Side-chain changes at the interface between an antibody Fv and a Bacillota N-acetyltransferase

The target is an N-acetyltransferase from Bacillota, or possibly one domain of it, with the sequence: MEFIHEENRVYIKDEQGELLAEITFPKETDHVCIDHTWVSEKLQGQGIASKLVQEVLKQCKAENLKIRATCSYAKTWFEKHPKEQNWYL

The starting binder is an antibody Fv with the variable domains: VH: EVQLVESGGGLVQPKGSLKLSCAASGFTFSDYSMNWVRQAPGKGLEWVARILSKKYSYATYYADSVKDRFTISRDDSQSMLYLQMNNLKTEDTAMYYCVRKNKGTGYYDYINYFEYWGQGTLVTVSA VL: DIQMTQSTSSLSASLGDRVTISCRASQDIDFDLNWYQQKPDGTVKVLIYYADSLHSGVPSRFSGSGSGTDYSLTISNLEQEDIATYFCQQYNSGPWTFGGGTKLEIK

Predicted structure:
């Protein structure tokens, strides 16, 4: 399973080009906002949602950008990962 | 009230076949993925098979231990789940549970647990 | 496959006790862990999902905790109806796998 990276989006497609999972994180002034996390039922129970947040975090660390979230999954993810709280607004 | 009622278990010889049924009521069956989970006597639980809803073209998934021998299917018009078991082995002896996974409202697609369980039906494979 | 280990297969305790049941995953499962109760009559219910969230209608004396590879179910103020076998289950990676179970008995 390979993550495809865009400037403000990470996603997964199947062999037919069907979208299976995505996370979007539009850039705001000096941070990003994770506003959407979605995983197809075809991929549920594979840890994909957590991996998507981790990919955003990896990209944001490389660009020295902080993260806020309006997506409820991402908010909960940061609550459960206190070691990453210094990246979370 | 959600109810799941399994039937069709029994005694069968190795290499034999058996078809299990699960009658569902109390919810819109066609909206849910459905699963079979089994428990060998005195042992833990093992997920066996899953079939997704019509939205996902009834995609099916199987544990390696039963792949190519078991077929999961459903009839949404009758709210029925099935498990066709072929080429049975003594290792397939277990209580078989019909199980409905939780369904979140879009925001919890990544939180997964087996929410409702039937009473089980016993399959005994013995020479 | 992720192996789930409940090192204690059987546990005896007195009414009113506080009991902790442990579960270990063979790799990090990032809170993708559930707890189930199987009563002696064979009925199965989910108690805890996502490591520490209480399912609807489950008494507050049940709680879940843990992270990474190590998780626990705690029952405070043990009651007679808590006689059951308890299973952990991971859904971080397919196939979804269960622990071997911990049978709880009241002295």
């Amino acid at each position: 399973m390979e993550f495809i990276h865009e400037e403000n989006r990470v996603y997964i497609k199947d062999e037919q080009g069907e979208l299976l999972a995505e996370i979007t994180f539009p850039k705001e002034t000096d941070h990003v906002c994770i506003d959407h996390t979605w995983v197809s039922e075809k991929l549920q129970g594979q840890g994909i949602a957590s991996k998507l947040v981790q990919e955003v975090l990896k990209q944001c660390k490389a660009e020295n950008l902080k993260i806020r979230a309006t997506c409820s999954y991402a908010k909960t993810w940061f609550e459960k990962h206190p070691k990453e709280q210094n990246w979370y607004l | 009230e959600v109810q799941l009622v399994e039937s069709g278990g029994g005694l069968v010889q190795p290499k034999g076949s058996l078809k299990l049924s699960c009658a569902a009521s109390g919810f819109t069956f066609s909206d849910y993925s459905m699963n079979w989970v089994r428990q060998a006597p005195g042992k833990g639980l093992e997920w066996v098979a899953r079939i997704l809803s019509k939205k996902y073209s009834y995609a099916t998934y199987y544990a390696d231990s039963v792949k190519d021998r078991f077929t999961i299917s459903r009839d949404d018009s009758q709210s029925m789940l099935y498990l066709q078991m072929n080429n049975l082995k003594t290792e397939d002896t277990a209580m078989y549970y019909c199980v409905r996974k939780n369904k979140g409202t879009g925001y919890y697609d990544y939180i997964n647990y087996f929410e409702y369980w039937g009473q089980g039906t016993l399959v005994t494979v013995s020479a | 496959d992720i192996q789930m280990t409940q090192s204690t297969s059987s546990l005896s305790a007195s009414l009113g006790d506080r009991v902790t049941i442990s579960c270990r995953a063979s790799q990090d499962i990032d809170f993708d862990l559930n707890w189930y109760q199987q009563k002696p009559d064979g009925t199965v219910k989910v108690l805890i999902y996502y490591a520490d969230s209480l399912h609807s209608g489950v008494p507050s004396r049940f709680s879940g905790s843990g992270s990474g590879t190590d998780y626990s179910l705690t029952i405070s103020n043990l009651e007679q109806e808590d006689i059951a076998t308890y299973f952990c289950q991971q859904y971080n990676s397919g196939p979804w796998t269960f622990g071997g179970g911990t049978k709880l008995e009241i002295k």

Nothing here is measured in a laboratory: the structures are computed, and each effect is judged from the predicted interface. Numbering is sequential along each chain and follows no antibody scheme. Binder residues are marked heavy-chain or light-chain, and unmarked residues belong to the target.

The site lies along a stretch of the target that runs from a strand at Thr37 to Val39, through helical Glu41 and Lys42, into a loop from Gln44 to Gly47. Nearby are Ala49 and Ser50, and a helix bearing Ser72, Tyr73, Thr76 and Lys80, followed by His81. At the outset the heavy chain meets Glu41, Lys42, Gln44, Ala49 and Tyr73, while the light chain covers the loop glycines, Ser50, Thr76, Lys80 and His81. Each round is compared with the parent, the best design up to that point.

The first round changes light-chain tyrosine 50 to arginine in CDR-L2 and light-chain serine 93 to asparagine in CDR-L3, and is disfavored by the calculation. The tyrosine rests against Thr76 and Lys80, whereas the arginine keeps only Lys80, plausibly an uncomfortable neighbor for another positive charge. The asparagine adds a main-chain hydrogen bond with Gly45, while heavy-chain Tyr110 loses its bond to the Tyr73 backbone. Neither change is kept.

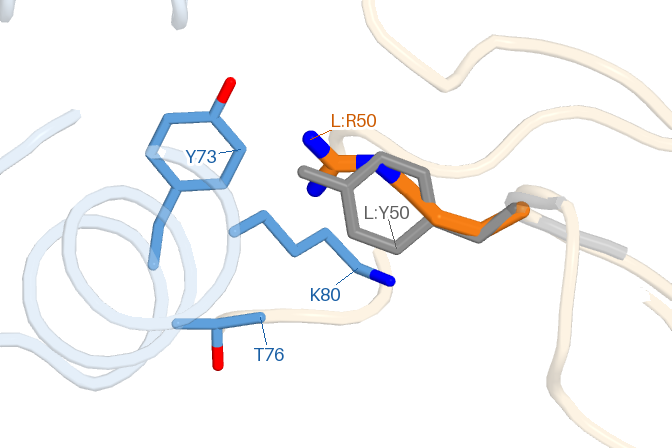
Light-chain tyrosine 50 to arginine beside Tyr73, Thr76 and Lys80, with the old side chain in gray, the new one in orange and target residues in blue. Dashes in these pictures mark polar contacts in a single prediction; the text counts only contacts that most of the models share.

In the second round, heavy-chain tyrosine 107 to serine in CDR-H3 makes no appreciable difference. The ring only grazes Ser72, and the small hydroxyl side chain forms a hydrogen bond to it. An added polar contact need not improve an interface, and the parent stays.

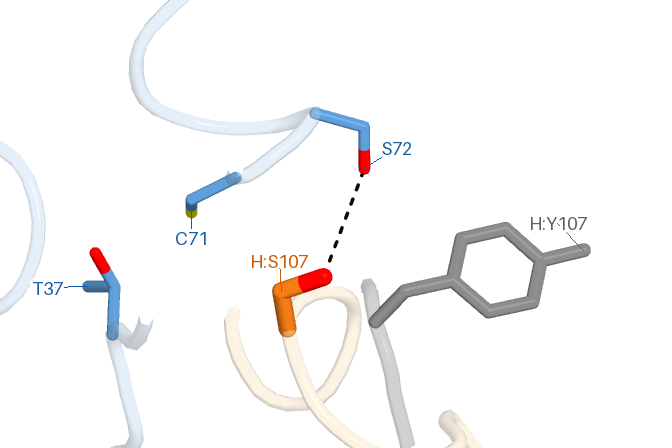
Heavy-chain tyrosine 107 to serine, with Thr37, Cys71 and Ser72 of the target.

The third round changes heavy-chain asparagine 112 to valine, also in CDR-H3, and the calculation favors it. The asparagine scarcely reaches Gln44 and Gly45, but the valine sits against Gln44. A compact nonpolar group may suit this spot because it can be buried without needing hydrogen-bond partners. Heavy-chain Tyr110 again loses its bond to the Tyr73 backbone, which therefore seems dispensable. The valine is carried forward.

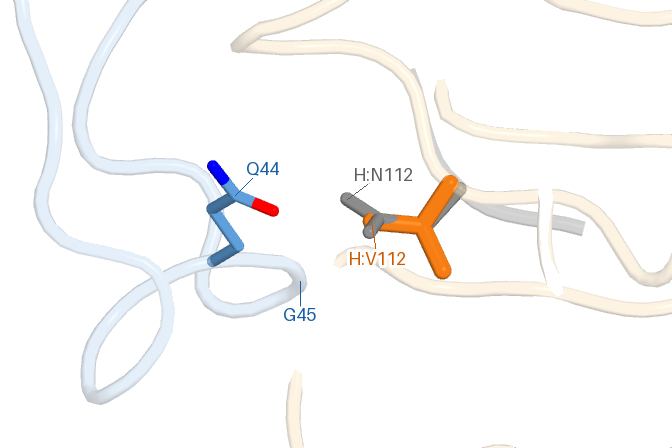
Heavy-chain asparagine 112 to valine, next to target Gln44 and Gly45.

The fourth round combines heavy-chain tyrosine 56 to aspartate in CDR-H2 with heavy-chain glycine 104 to tyrosine in CDR-H3. The pair is favored and becomes the parent. Where the glycine has no lasting contact, the new tyrosine lies across Val39, Ser40, Glu41 and Gln44 and hydrogen-bonds to Trp38 and the Val39 backbone. The aspartate keeps its predecessor's contact with Lys42 but trades packing on Glu41 for a like charge close to it. Heavy-chain Tyr107 leaves Ser72, and light-chain Tyr50 loses a backbone bond to Lys80. The new aromatic surface is the likelier source of the gain, although the changes are not tested separately.

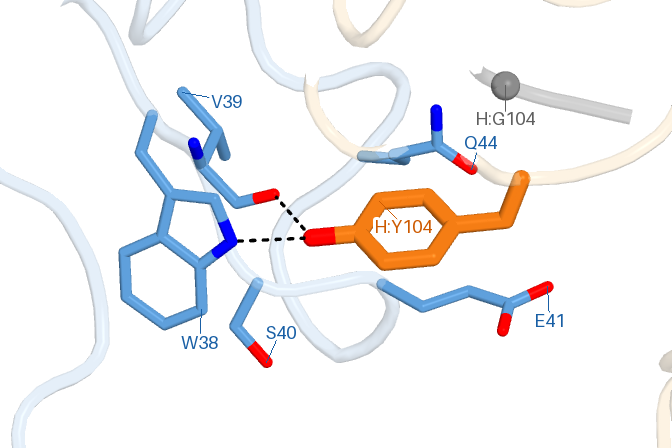
Heavy-chain glycine 104 to tyrosine, with target Trp38, Val39, Ser40, Glu41 and Gln44.

Heavy-chain aspartate 109 to lysine in CDR-H3 and light-chain tyrosine 91 to serine in CDR-L3 make up the fifth round, which is disfavored and discarded. The aspartate touches Val39 and bonds to Gln44 through its backbone, while the lysine holds no stable contact. Light-chain position 91 remains marginal, near Gly45 and Gln46. Heavy-chain Lys101 loses its bond to Gln44 and heavy-chain Tyr104 its bonds to the strand, while heavy-chain Tyr110 gains Thr37 and Trp38, suggesting that CDR-H3 settles differently.

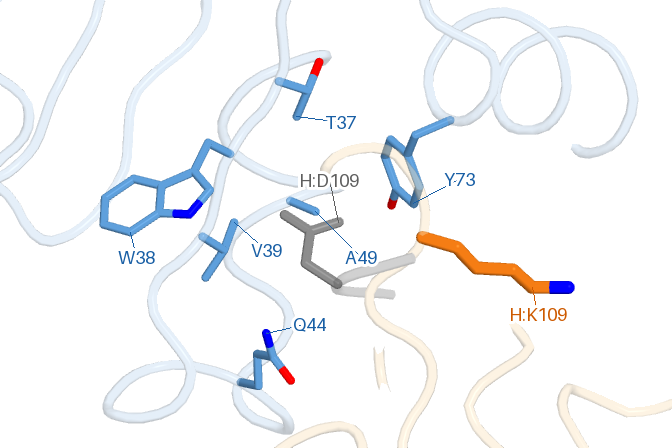
Heavy-chain aspartate 109 to lysine, among target residues including Trp38, Val39 and Gln44.

The sixth round changes heavy-chain leucine 52 to arginine in CDR-H2 and heavy-chain tyrosine 104 to glutamate. The calculation strongly disfavors the result, and the parent stands. The arginine preserves the leucine's packing on Glu41 and Lys42 and adds bonds to their backbones. The glutamate retains only Gln44 from the tyrosine's footprint and brings a negative charge near Glu41. Lost packing and repulsion probably outweigh the new bonds.

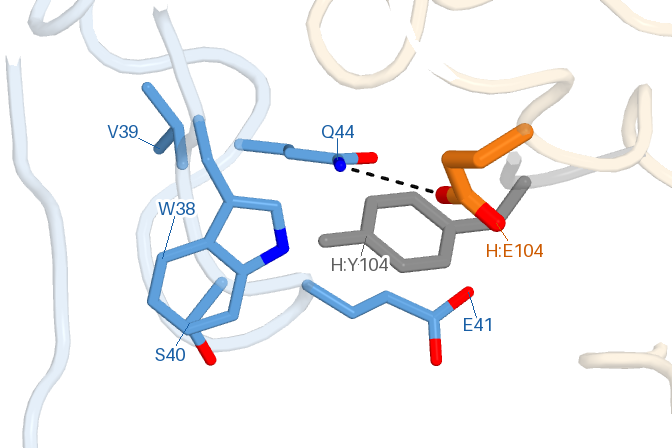
Heavy-chain tyrosine 104 to glutamate, shown with target Trp38 through Glu41 and Gln44.

In the seventh round, heavy-chain tyrosine 104 to arginine and heavy-chain glycine 106 to phenylalanine are together disfavored. The arginine still bonds to the Val39 backbone and lies against Glu41, but covers less of the target than the ring does. The phenylalanine finds no steady partner where the glycine brushes Thr37 and Trp38. The contacts of heavy-chain Asp56 with Lys42 and heavy-chain Lys101 with Gln44 also lapse. A charge complementary to Glu41 does not appear sufficient, and both changes are dropped.

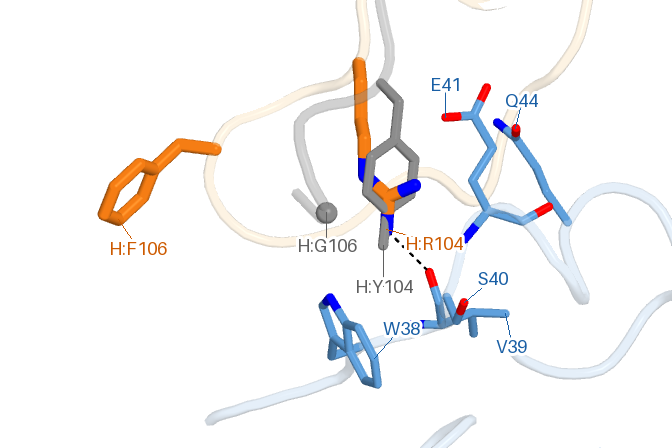
Heavy-chain tyrosine 104 to arginine and glycine 106 to phenylalanine, near target Trp38, Val39 and Glu41.

The eighth round pairs heavy-chain tyrosine 104 to asparagine with light-chain aspartate 30 to tyrosine in CDR-L1, and is disfavored by a wide margin. The asparagine exchanges the ring's broad contact for a hydrogen bond to Glu41. The aspartate's bonds to Ser50 and His81 give way to a tyrosine that merely skims Ser50 and Gln54, and bonds to Gln44 and Gly45 disappear elsewhere. Both chains lose contacts, so either change could be responsible. The parent is retained.

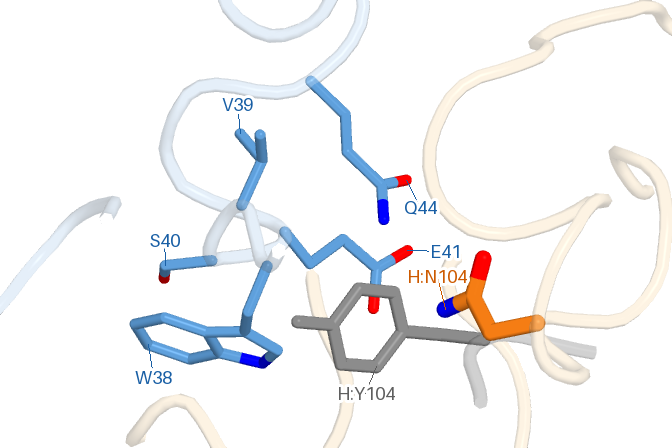
Heavy-chain tyrosine 104 to asparagine, alongside target Trp38 through Glu41 and Gln44.

The ninth round, heavy-chain aspartate 56 to glycine, is roughly neutral and is not adopted. Removing the side chain ends both the charge conflict with Glu41 and the packing on Lys42. Glu41 gains bonds from the glycine backbone and heavy-chain Ser53, but loses its bond with heavy-chain Ser33 and its salt bridge with heavy-chain Lys101. These exchanges may simply cancel.

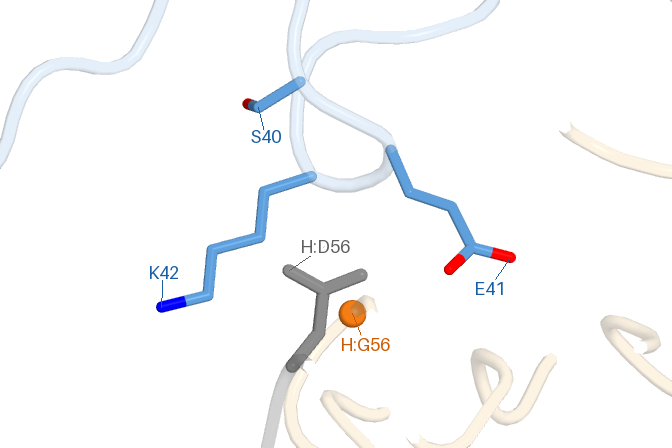
Heavy-chain aspartate 56 to glycine, with target Ser40, Glu41 and Lys42.

Light-chain tyrosine 91 to leucine, in the tenth round, comes out level with the parent, which is kept. Both side chains hardly touch Gly45 and Gln46. Heavy-chain Tyr107 gains Ser72 and heavy-chain Tyr110 gains Thr37, while heavy-chain Lys101 and Tyr104 lose the same hydrogen bonds as in the fifth round. Their loss alone is thus unlikely to explain that earlier result.

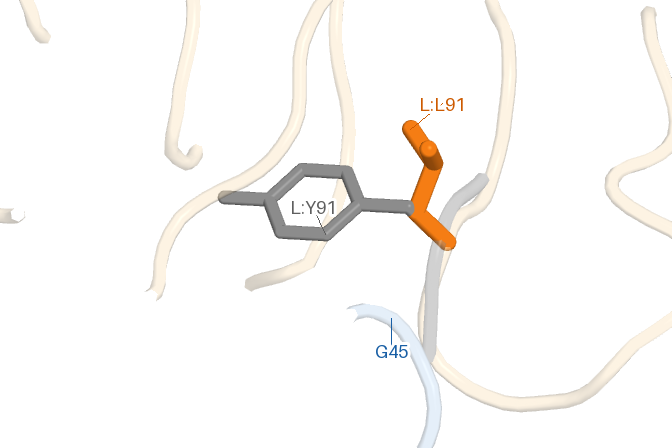
Light-chain tyrosine 91 to leucine, beside target Gly45.

The eleventh round changes heavy-chain serine 33 to histidine in CDR-H1 and light-chain phenylalanine 31 to glutamate in CDR-L1. It is heavily disfavored and set aside. In the parent the serine bonds to Glu41 and the phenylalanine rests on Lys80 and His81. The variant cannot be placed reliably on the target, so there are no trustworthy new contacts to explain the decline.

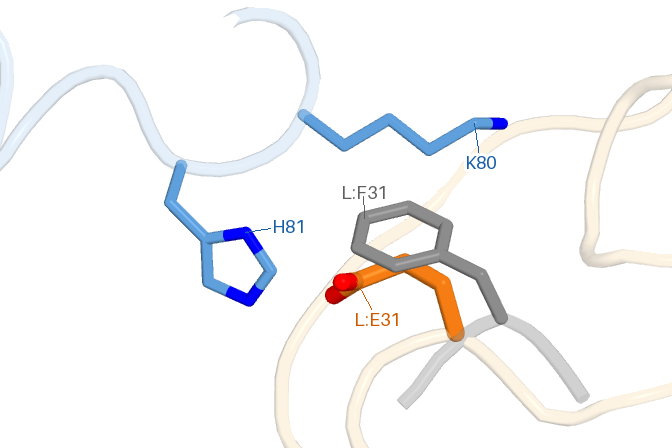
Light-chain phenylalanine 31 to glutamate, with target Lys80 and His81.

In the twelfth round, heavy-chain lysine 101 to leucine accompanies heavy-chain tyrosine 110 to arginine, both in CDR-H3, and the calculation disfavors them sharply. The lysine forms a salt bridge with Glu41 and a hydrogen bond to Gln44, neither of which a leucine side chain can supply. The arginine keeps the tyrosine's contact with Tyr73, reaches Ala49 and bonds to Ser50 and Tyr73. Other contacts form with His36, Val39 and Gln44, while heavy-chain Tyr104 releases Trp38. Losing a positive partner for Glu41 may matter more than all the additions. Neither change is retained.

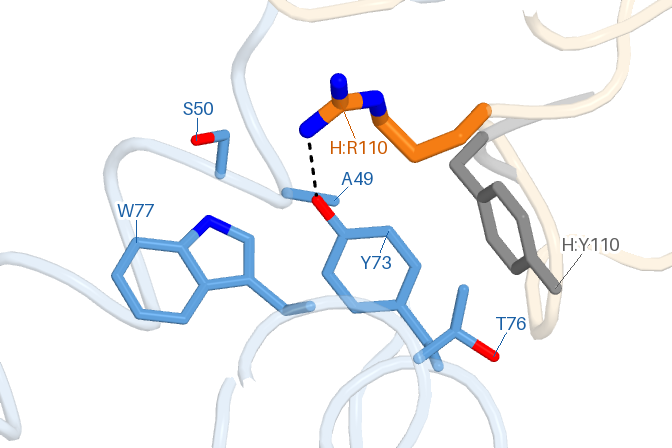
Heavy-chain tyrosine 110 to arginine, with target Ala49, Ser50, Tyr73, Thr76 and Trp77.

The thirteenth round, heavy-chain tyrosine 104 to isoleucine with heavy-chain aspartate 109 to proline, is disfavored and leaves the parent in place. The isoleucine only brushes Glu41, suggesting that hydrophobicity cannot replace the tyrosine's reach. Proline, which lacks a backbone amide hydrogen, touches Trp38 in place of Val39 and makes no bond to Gln44. Heavy-chain Lys101 also loses Gln44.

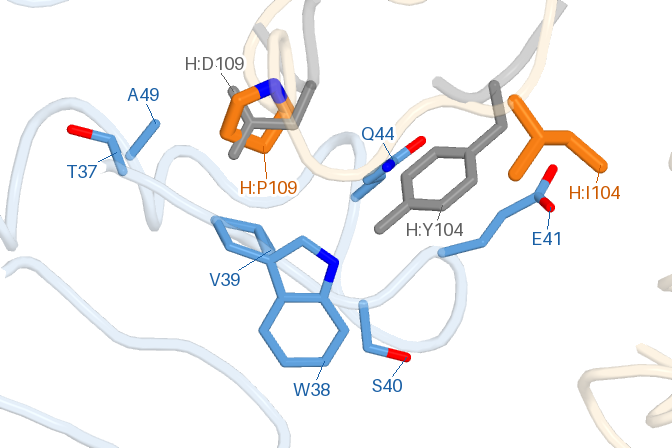
Heavy-chain tyrosine 104 to isoleucine and aspartate 109 to proline, with target Thr37 through Glu41 and Gln44.

The fourteenth round changes light-chain phenylalanine 31 to isoleucine, which the calculation disfavors. Contact with Lys80 survives, but contact with His81 does not. A flat ring probably spans the lysine and histidine better than a shorter, branched side chain can, and the phenylalanine stays.

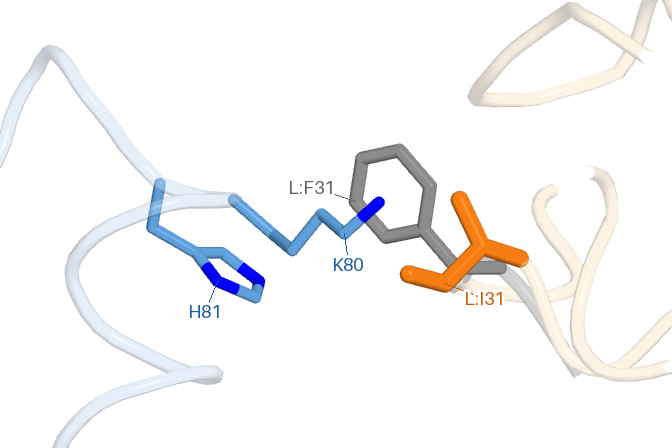
Light-chain phenylalanine 31 to isoleucine, next to target Lys80 and His81.

In the fifteenth round, heavy-chain aspartate 109 to tyrosine and light-chain tyrosine 50 to aspartate are together neither favored nor disfavored, and are not carried forward. Heavy-chain position 109 shifts its packing from Val39 to Trp38 and keeps its backbone bond to Gln44, while its neighbors gain bonds to Gln44 and Thr37. The new aspartate replaces packing on Lys80 with a salt bridge, but light-chain Asp52 loses its own, so Lys80 merely changes partners.

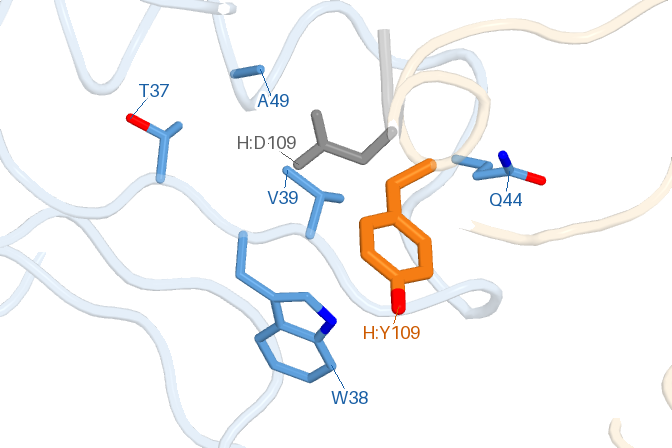
Heavy-chain aspartate 109 to tyrosine, with target Thr37, Trp38, Val39, Gln44 and Ala49.

The sixteenth round changes heavy-chain tyrosine 108 to glutamine and heavy-chain aspartate 109 to alanine. The calculation favors this CDR-H3 pair, and it becomes the parent. The glutamine, like the tyrosine, only grazes Gln44, and the alanine keeps the backbone bond to Gln44 while giving up Val39. The contacts do not explain the gain, and neither change can be credited alone.

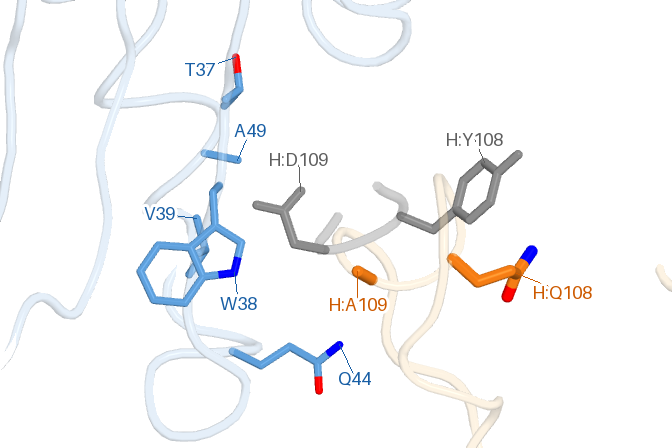
Heavy-chain tyrosine 108 to glutamine and aspartate 109 to alanine, near target Trp38, Val39 and Gln44.

Heavy-chain tyrosine 110 to valine, in the seventeenth round, is disfavored and is not kept. In this parent the tyrosine packs against Thr37 and Tyr73 and bonds to the Thr37 backbone. The valine touches Val39, Ala49 and Tyr73 but loses Thr37, presumably because it lacks the length and the hydroxyl group.

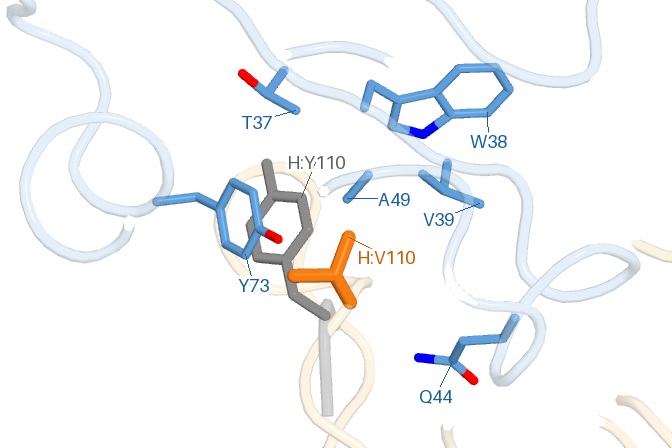
Heavy-chain tyrosine 110 to valine, among target residues including Thr37, Val39, Ala49 and Tyr73.

The best design is therefore that of the sixteenth round, which is strongly favored over the start and has a confidently predicted interface. It carries the heavy-chain changes tyrosine 56 to aspartate, glycine 104 to tyrosine, tyrosine 108 to glutamine, aspartate 109 to alanine and asparagine 112 to valine.

Its sequence is: VH: EVQLVESGGGLVQPKGSLKLSCAASGFTFSDYSMNWVRQAPGKGLEWVARILSKKDSYATYYADSVKDRFTISRDDSQSMLYLQMNNLKTEDTAMYYCVRKNKYTGYQAYIVYFEYWGQGTLVTVSA VL: DIQMTQSTSSLSASLGDRVTISCRASQDIDFDLNWYQQKPDGTVKVLIYYADSLHSGVPSRFSGSGSGTDYSLTISNLEQEDIATYFCQQYNSGPWTFGGGTKLEIK

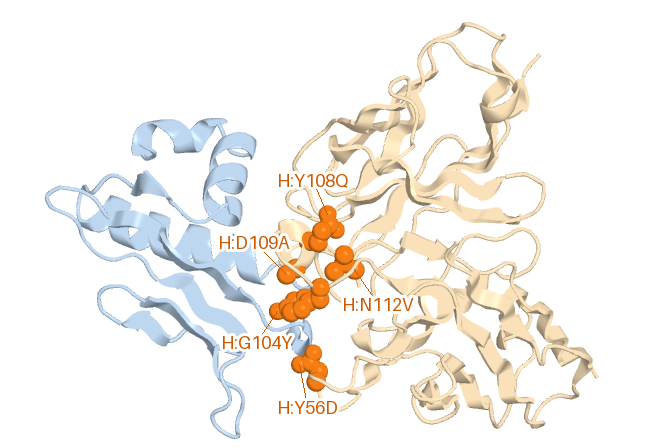
The whole final complex, with the target in pale blue, the binder in pale orange and the side chains that differ from the start as orange spheres.

The predictions favor a binder that surrounds Glu41 and Gln44. Heavy-chain Lys101 offers a positive charge to the first and a hydrogen bond to the second, heavy-chain Tyr104 lies over both and reaches the strand, and heavy-chain Val112 adds compact nonpolar packing on Gln44. Heavy-chain Ser33, Leu52 and Lys55 also engage Glu41. At heavy-chain position 109, the backbone bond to Gln44 seems to matter more than side-chain size. Further out, the favored pattern is heavy-chain Tyr110 bridging Thr37 and Tyr73, aromatic light-chain Phe31 over Lys80 and His81, light-chain Asp30 bonding to Ser50 and His81, and an acidic partner for Lys80.

The evidence is cleanest for heavy-chain Val112, heavy-chain Tyr110 and light-chain Phe31, each tested alone, and it argues against replacing either of those rings with a small branched side chain. Paired changes suggest, less firmly, avoiding a nonaromatic residue at heavy-chain position 104, a nonpolar one at heavy-chain position 101, lysine or proline at heavy-chain position 109, and a positive charge beside Lys80. Extra hydrogen bonds do not by themselves bring stronger predicted binding.